# Substitutions in a minibinder directed at a YCII-related domain

A protein surface that mixes small nonpolar groups with flexible charged side chains poses an awkward chemical problem. A binder must cover the nonpolar atoms while leaving each nearby charge either hydrated or paired. The site considered here, on a YCII-related domain-containing protein from core chlorophytes, was of this kind: a largely helical stretch in which leucine, glycine, proline and alanine lay among arginines and glutamates.

Target sequence: MASAAAAPPPTKYFLLEYKYVPDILEKRGPFRAAHIEGAKKQAEAGKMVLGGAFGESPEGALFVFRDTTAEEVEKFVQADPYVQNGLVPSWKIKPYAVVVGPHA

Starting design, an 89-residue minibinder: GPPVPPSEAQKRFEAAYMRAIKRYLQLLEGTGYRREFAREADRIGDRIGERIMRRLGRITERELERLLRELDREARRVARRLLRRHRHR

Computed backbone of the complex, before any changes:
């Protein structure tokens, strides 16, 4: 049986969701430039399709990664000054299937 | 002069930002303008922080100190403007 002659690439997309502390707006300022720079580097490398905050406070952030692995997304999380300084009490990393849009 | 090490430049920016925020949020206590100040301070911090980030590894002591003084000066201007608005209520 000719199995897996060339394995397909790993899952192409990952969803990363942060939950923020309730007072994120008053706390994030010292760390925001480095946080944004880290995300910009991912985007410039073609690894982040979309990144932004959601909710009015905001409540959290959502990032869509591509051409990467769950391990590499975890490295991004651990390097993030928001995470390092306790502004993100929880996060989730999930494989993400893109079925519509310019990235399908 | 010799460049400031990248991790030191980042830590000094963080410390200066925290001092300014503490100072000016205290000034605005009870005014209802603390969230507006925080959003304006984000814009200041983004601008100053980006200039520091672009020069990590080559920013001098003099340049860094100038940027940190600009941070406080701009934050003070915002806080004083919001105080004047509060007093006109």
């Amino acid at each position: 049986m000719a199995s897996a002659a060339a394995a397909p690439p790993p899952t192409k997309y990952f969803l990363l969701e942060y939950k923020y502390v309730p007072d994120i707006l008053e706390k994030r300022g010292p760390f925001r430039a480095a946080h944004i720079e880290g995300a910009k580097k991912q985007a410039e490398a073609g690894k982040m399709v979309l990144g932004g905050a959601f909710g009015e406070s905001p409540e959290g952030a959502l990032f869509v990664f591509r051409d990467t692995t769950a391990e590499e997304v975890e490295k991004f999380v651990q390097a993030d000054p928001y995470v390092q300084n306790g502004l993100v009490p929880s996060w989730k990393i999930k494989p993400y299937a893109v079925v519509v849009g310019p990235h399908a | 002069g010799p460049p400031v090490p990248p991790s030191e430049a980042q830590k000094r920016f963080e410390a200066a930002y925290m001092r300014a925020i503490k100072r000016y949020l205290q000034l605005l206590e009870g005014t209802g303008y603390r969230r507006e100040f925080a959003r304006e301070a984000d814009r200041i911090g983004d601008r100053i922080g980006e200039r520091i980030m672009r020069r990590l590894g080559r920013i001098t002591e003099r340049e860094l100190e100038r940027l940190l003084r600009e941070l406080d000066r701009e934050a003070r201007r915002v806080a004083r403007r919001l105080l004047r608005r509060h007093r006109h209520r």

All structures and binding outcomes described here were computed, and none was measured.

In the starting model, Glu14, Tyr17 and Met18 of binder helix 1 covered the target segment from Gly29 to Phe31. On binder helix 2, Arg35, Ala38 and Arg39 gathered around target Leu25, while Arg34, Asp42 and Asp46 formed salt bridges with target Glu26, Arg28 and Arg32, respectively. A script chose the substitutions. Each mutant was made from, and compared with, the best design up to that point, termed the incumbent.

## Helix 1 and the contact at target Leu25

The first mutant carried Y17R, replacing a helix 1 tyrosine that rested against target Gly29 and Pro30. With this substitution included, the binder was predicted to underperform the incumbent. The model could not place the mutant reliably, so no new contacts could be assigned. In this background, a flexible cation may have been a poor replacement for a flat ring lying over glycine and proline.

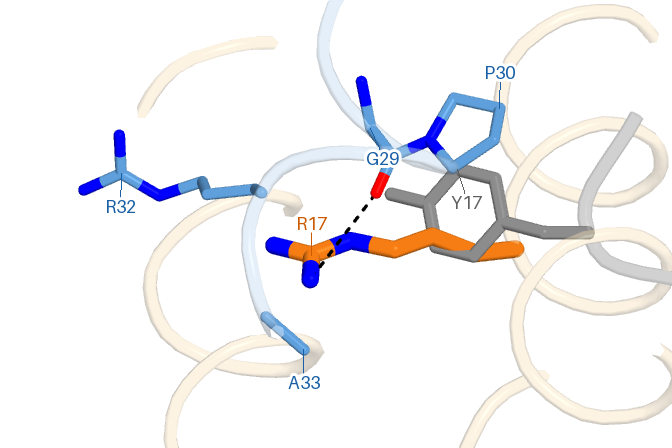
Y17R beside target Gly29, Pro30, Arg32 and Ala33, with the old side chain in gray, the new one in orange and target residues in blue. The close-ups each come from a single predicted structure, whose polar contacts are dashed; the description keeps to bonds found in a majority of the models.

A16S added a hydroxyl to a helix 1 alanine that had no persistent contact with the target. Predicted affinity was essentially maintained, and the incumbent was kept. Ser16 also stayed clear of the target. Elsewhere, binder Phe13 gained contact with target Pro30 and binder Met18 lost contact with target Phe31, shifts that may have offset each other.

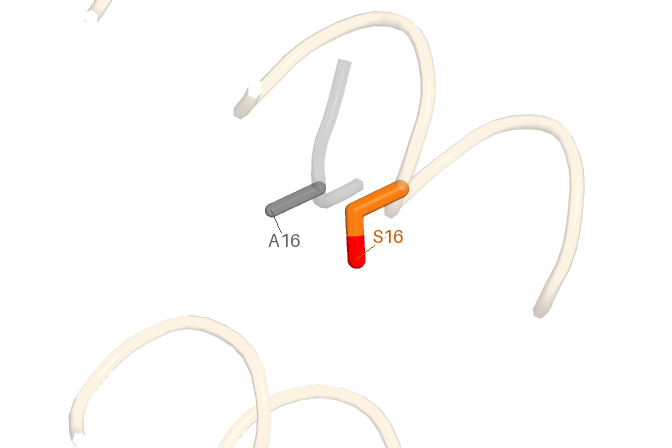
A16S on the binder, with no target residue near enough to be drawn.

On helix 2, R35W exchanged an arginine lying against target Leu25 for tryptophan. Introducing it lowered the computed affinity, and the mutant was set aside. Its binding geometry was uncertain. Arginine can offer a leucine its slender hydrocarbon stem while keeping its charge in water, an arrangement that a rigid indole perhaps could not reproduce.

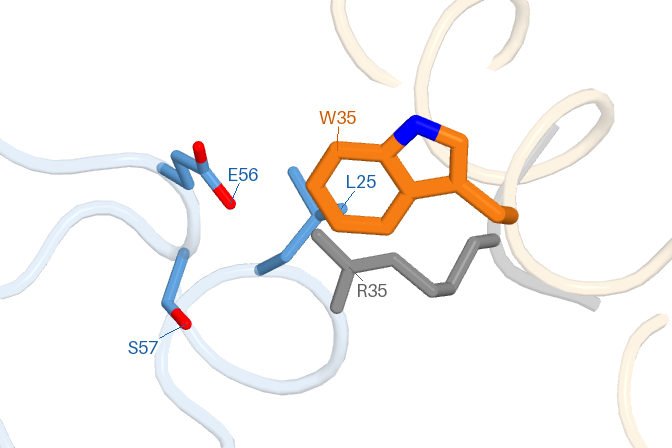
R35W laid onto the earlier design's pose, with target Leu25, Glu56 and Ser57.

Y17K placed lysine where the binder's tyrosine covered target Gly29 and Pro30. The binder with Y17K fell far short of the incumbent in predicted binding. No dependable pose emerged. Together with Y17R, this suggested that a positive charge at position 17 could not compensate for the ring in the starting sequence.

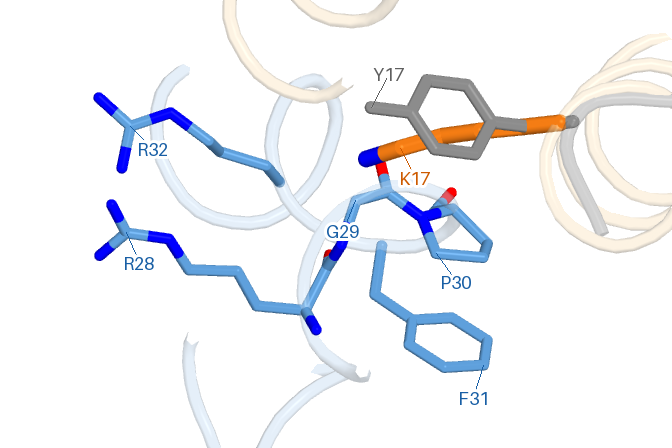
Y17K superposed on the earlier pose, with the target segment from Arg28 to Arg32.

E14M removed the charge from a helix 1 glutamate that contacted target Pro30 and Phe31. Following this substitution, the binder was predicted to bind more weakly, and Glu14 was retained. The complex was too uncertain for its contacts to be read. Although proline and phenylalanine are natural partners for methionine, a more hydrophobic side chain was apparently not enough.

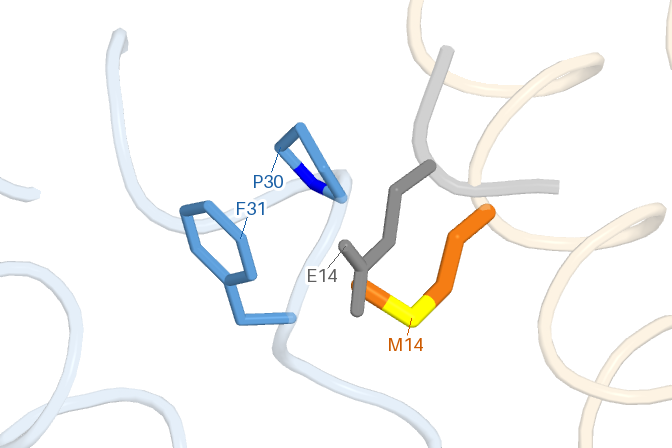
E14M next to target Pro30 and Phe31.

## Helix 2 and the patch at target Pro30 and Phe31

I48L moved a branch point in a helix 2 side chain that made no lasting contact with the target. With leucine present, the binder was expected to underperform the incumbent, so Ile48 stayed. The mutant had no well-defined placement, and interface contacts did not explain the loss. Altered packing within the binder was one possibility.

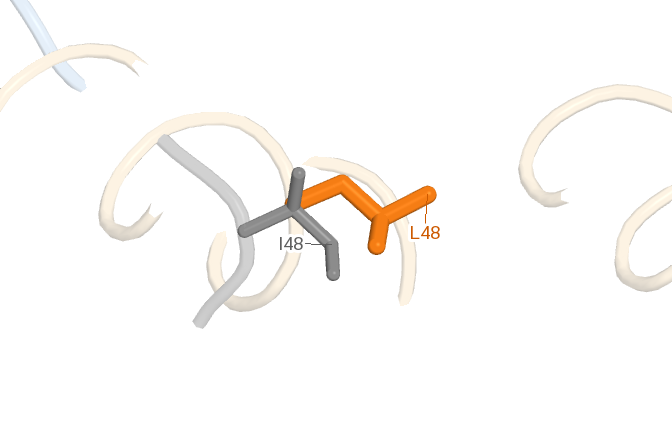
I48L on the binder, with no target residue within drawing range.

D42Y replaced the helix 2 aspartate that paired with target Arg28 and lay against target Arg32. Modelled affinity worsened, and the substitution was dropped. No trustworthy structure of the complex was obtained. A carboxylate is well suited to a position between two arginines, and neutral tyrosine probably forfeited that attraction while adding bulk.

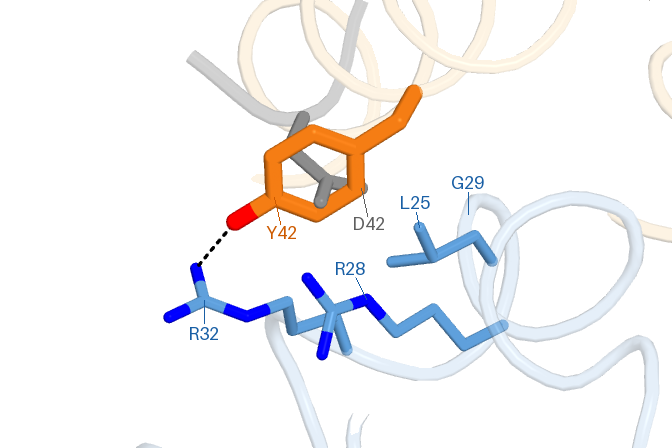
D42Y among target Leu25, Arg28, Gly29 and Arg32.

E14L put a branched hydrocarbon in place of the binder glutamate facing target Pro30 and Phe31. Introducing it sharply lowered the predicted affinity, leaving the incumbent unchanged. The model did not settle on a binding mode. As with methionine, a sizeable nonpolar group seemed ill suited to this position.

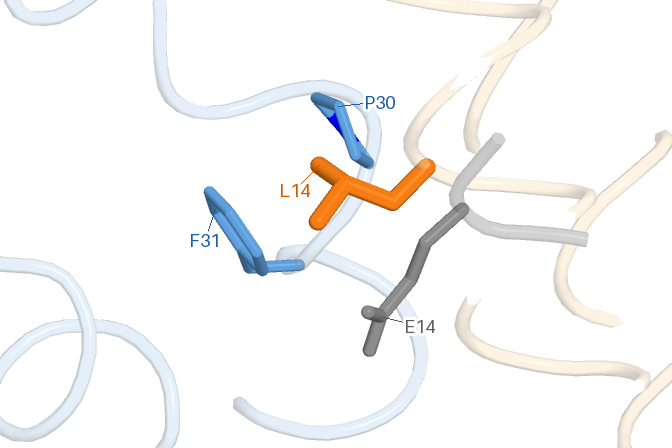
E14L facing target Pro30 and Phe31.

E14D shortened the same glutamate, at target Pro30 and Phe31, by one methylene while preserving its charge. The binder with E14D underperformed the incumbent by a wide margin in the prediction and was discarded. Its contacts could not be established. Aspartate favors helices less than glutamate does and holds its charge nearer the backbone, either of which could have contributed.

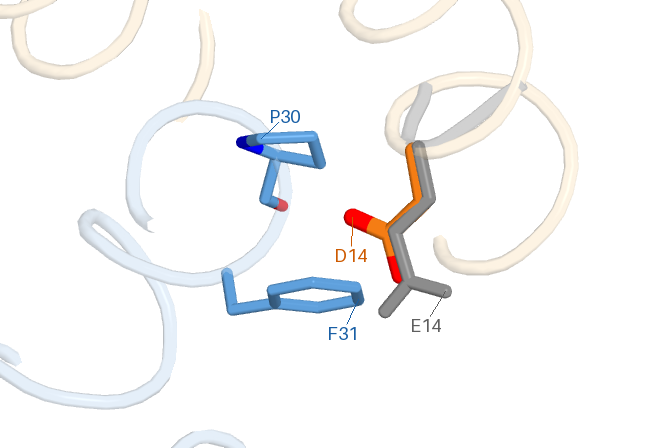
E14D overlaid on the earlier pose, with target Pro30 and Phe31.

## The flanks near target Ala33 and Glu26

G49Y installed an aromatic side chain at a helix 2 glycine that only grazed target Ala33. Following G49Y, the binder was predicted to bind more strongly, and this mutant became the incumbent. Tyr49 lay against target Ala33 and formed a hydrogen bond with target Glu37, while binder Arg35 gained a hydrogen bond to the backbone of target Ser57. The ring probably filled vacant space over the small alanine, bringing its hydroxyl within reach of a polar partner.

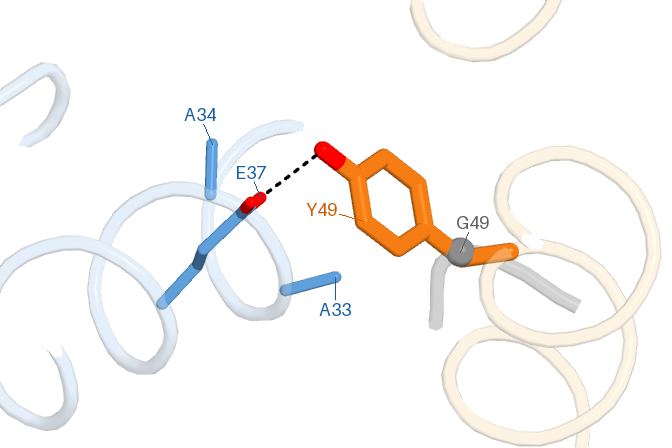
G49Y with target Ala33, Ala34 and Glu37.

I21D placed a carboxylate on helix 1, where isoleucine had made marginal contact with target Glu26. With I21D included, the binder was expected to outbind the incumbent, and the substitution was carried forward alongside G49Y. Asp21 merely brushed target Glu26 and Pro30. Binder Tyr49 gained contact with target Ala34, but binder Leu25 lost its packing against target Glu26, and binder Arg39 lost a hydrogen bond to the backbone of target Glu56. These changes offered no clear explanation for the gain.

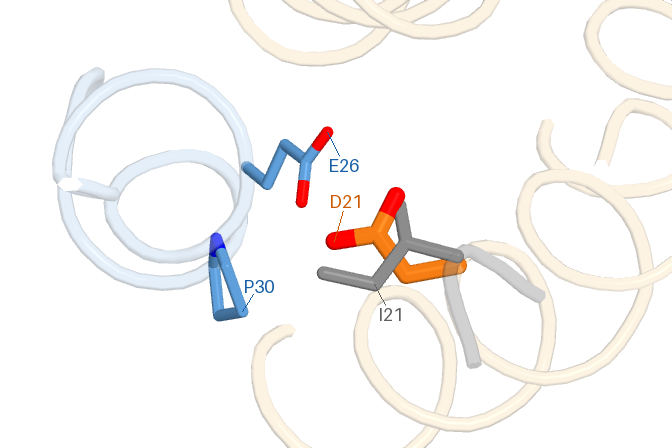
I21D near target Glu26 and Pro30.

## Positions facing target Leu25 to Arg32

Y17R was then made in the binder containing Asp21 and Tyr49, again replacing the ring over target Gly29 and Pro30. Predicted affinity improved, and the mutant became the incumbent. Arg17 preserved both packing contacts and added a hydrogen bond to the backbone of target Gly29. Because the same substitution had been unfavorable in the starting design, its effect depended on context. Binder Asp21, one helical turn away, may have steadied the arginine and balanced its charge, although no mutant separated this influence from that of Tyr49.

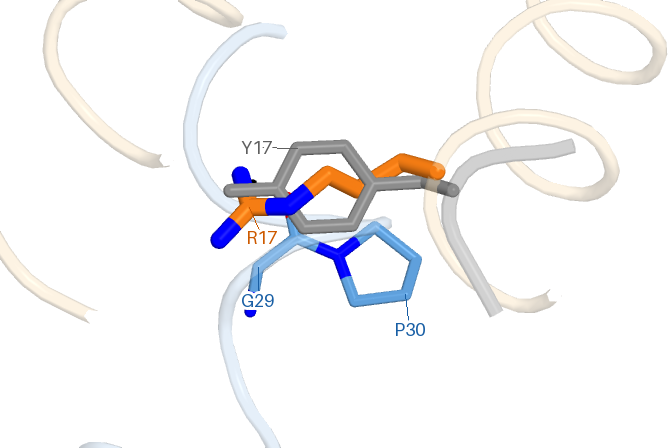
Y17R against target Gly29 and Pro30.

R35K altered the helix 2 arginine that contacted target Leu25 and hydrogen-bonded to the backbone of target Ser57. Introducing lysine left the computed affinity about the same, and Arg35 was kept. Lys35 maintained the leucine contact without the hydrogen bond. Considered with R35W, this suggested that a slim, flexible cationic side chain mattered more than that particular bond.

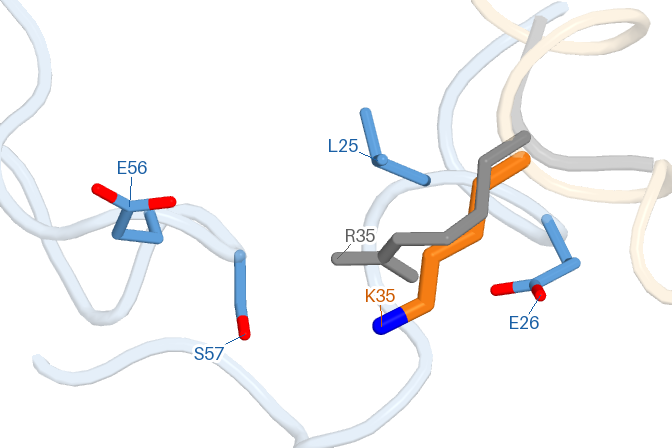
R35K with target Leu25, Glu26, Glu56 and Ser57.

E14A trimmed the binder glutamate at target Pro30 and Phe31 to a methyl group. The binder with E14A outbound the incumbent in the prediction and replaced it. Ala14 only skimmed target Pro30. Binder Gln10 and Tyr49 both lost contact with target Ala34, and binder Asp42 lost a salt bridge to target Arg32, so the contacts did not account for the improvement. Alanine may have stabilized the helix and avoided the cost of dehydrating a carboxylate, without the bulk of methionine or leucine. The other replacements at this position, however, had been made only in the starting background.

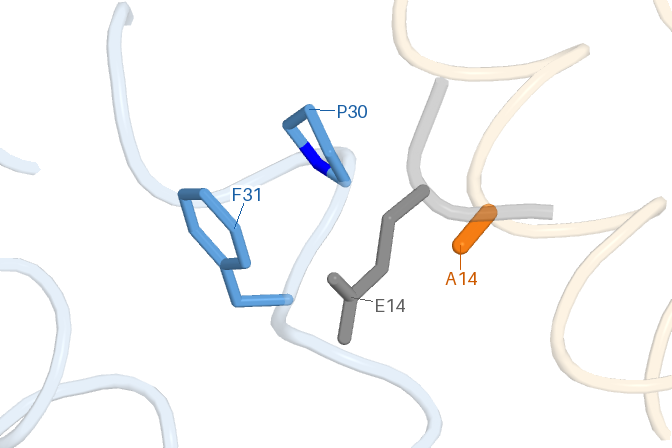
E14A beside target Pro30 and Phe31.

D42F substituted phenylalanine for the binder aspartate that formed a salt bridge with target Arg28 and touched target Arg32. Following this substitution, modelled binding was far weaker, and Asp42 remained. The mutant could not be positioned with any certainty. Both aromatic replacements had thus been unfavorable, consistent with a need for negative charge, small size or both.

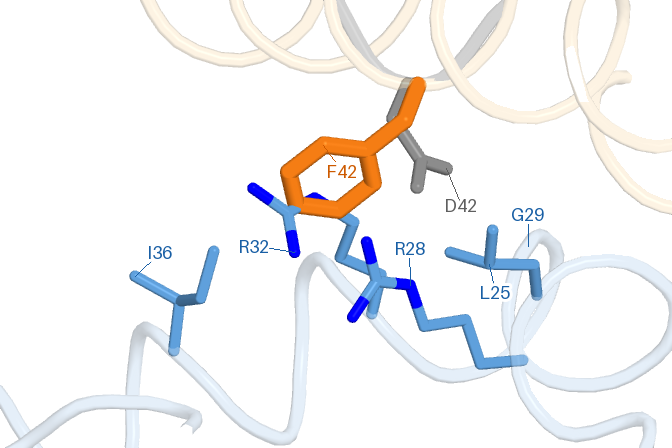
D42F laid onto the earlier pose, with target Leu25, Arg28, Gly29, Arg32 and Ile36.

R34Q neutralized a helix 2 arginine that both lay against target Glu26 and formed a salt bridge with it. With glutamine in place, the binder was predicted to track the incumbent closely, and the substitution was not adopted. Gln34 made only glancing contact with target Glu26. The ion pair probably contributed little, as is common where water competes for both charges.

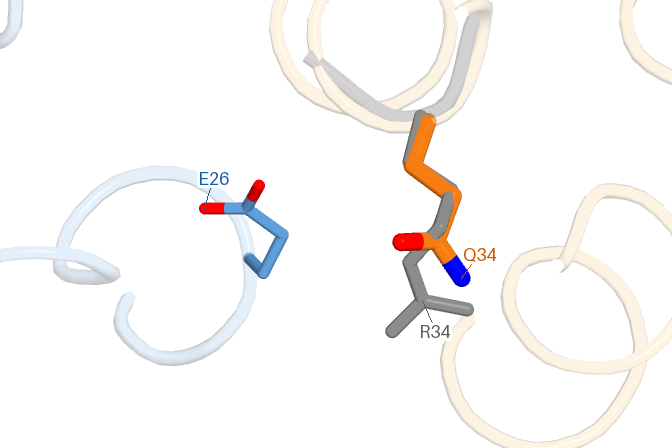
R34Q opposite target Glu26.

R17Y restored tyrosine where the binder's arginine lay over target Gly29 and Pro30. Predicted affinity worsened greatly, and Arg17 was retained. Tyr17 contacted the same two residues, binder Ala14 gained contact with target Pro30, and binder Phe13 lost contact with target Ala33. These modest shifts did not explain so large a loss. Nor did the hydrogen bond to target Gly29, which was no longer evident in the incumbent. The result supported the inference that the surrounding binder residues, perhaps Asp21 in particular, had reversed the preference at position 17.

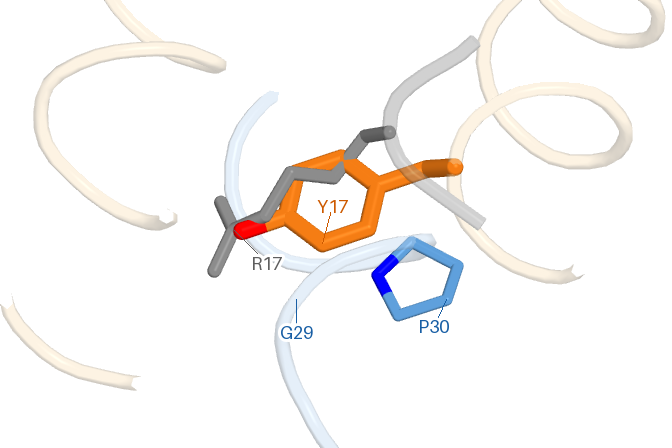
R17Y over target Gly29 and Pro30.

## The interface as a whole

The best design combined E14A, Y17R, I21D and G49Y. It was predicted to bind far better than the starting design, and its interface was modelled with confidence.

Final sequence: GPPVPPSEAQKRFAAARMRADKRYLQLLEGTGYRREFAREADRIGDRIYERIMRRLGRITERELERLLRELDREARRVARRLLRRHRHR

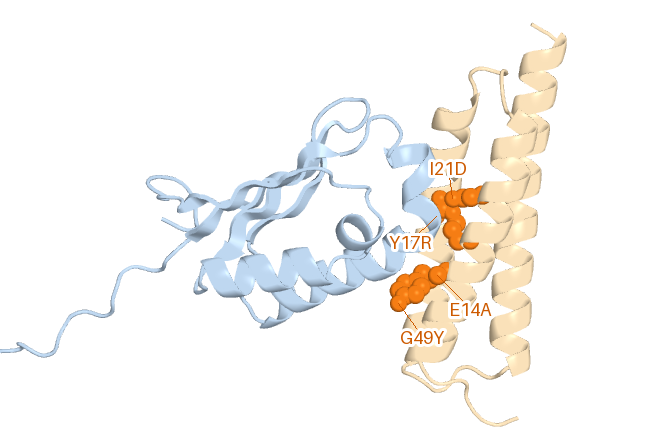
The whole final complex, with the target in pale blue, the binder in pale orange and side chains that differ from the start as orange spheres.

In this model, binder Phe13 and Tyr49 both rested on target Ala33, while binder Arg17 and Met18 covered target Gly29 to Phe31. Binder Leu25 again touched target Glu26, and binder Arg39 again bonded to the backbone of target Glu56. The hydrogen bond from Tyr49 to target Glu37 was absent, making the alanine contact the tyrosine's more consistent feature.

On helix 2, the predictions favored a small acidic residue at position 42 facing target Arg28, and tyrosine over glycine at position 49. Position 35 accepted arginine or lysine against target Leu25, and position 34 tolerated glutamine in place of its salt bridge. Binder Ala38 and Arg39 completed the packing around target Leu25, and binder Asp46 paired with target Arg32, although none of these three was varied. On helix 1, the predictions favored alanine at position 14, arginine at 17 and aspartate at 21, around target Pro30.

They disfavored aromatic residues at binder position 42, tryptophan at 35 and leucine at 48, as well as methionine, leucine or aspartate at 14. Position 17 had to be chosen together with the rest of the binder: tyrosine was favored over either cation in the starting sequence, whereas arginine was favored once Asp21 and Tyr49 were present.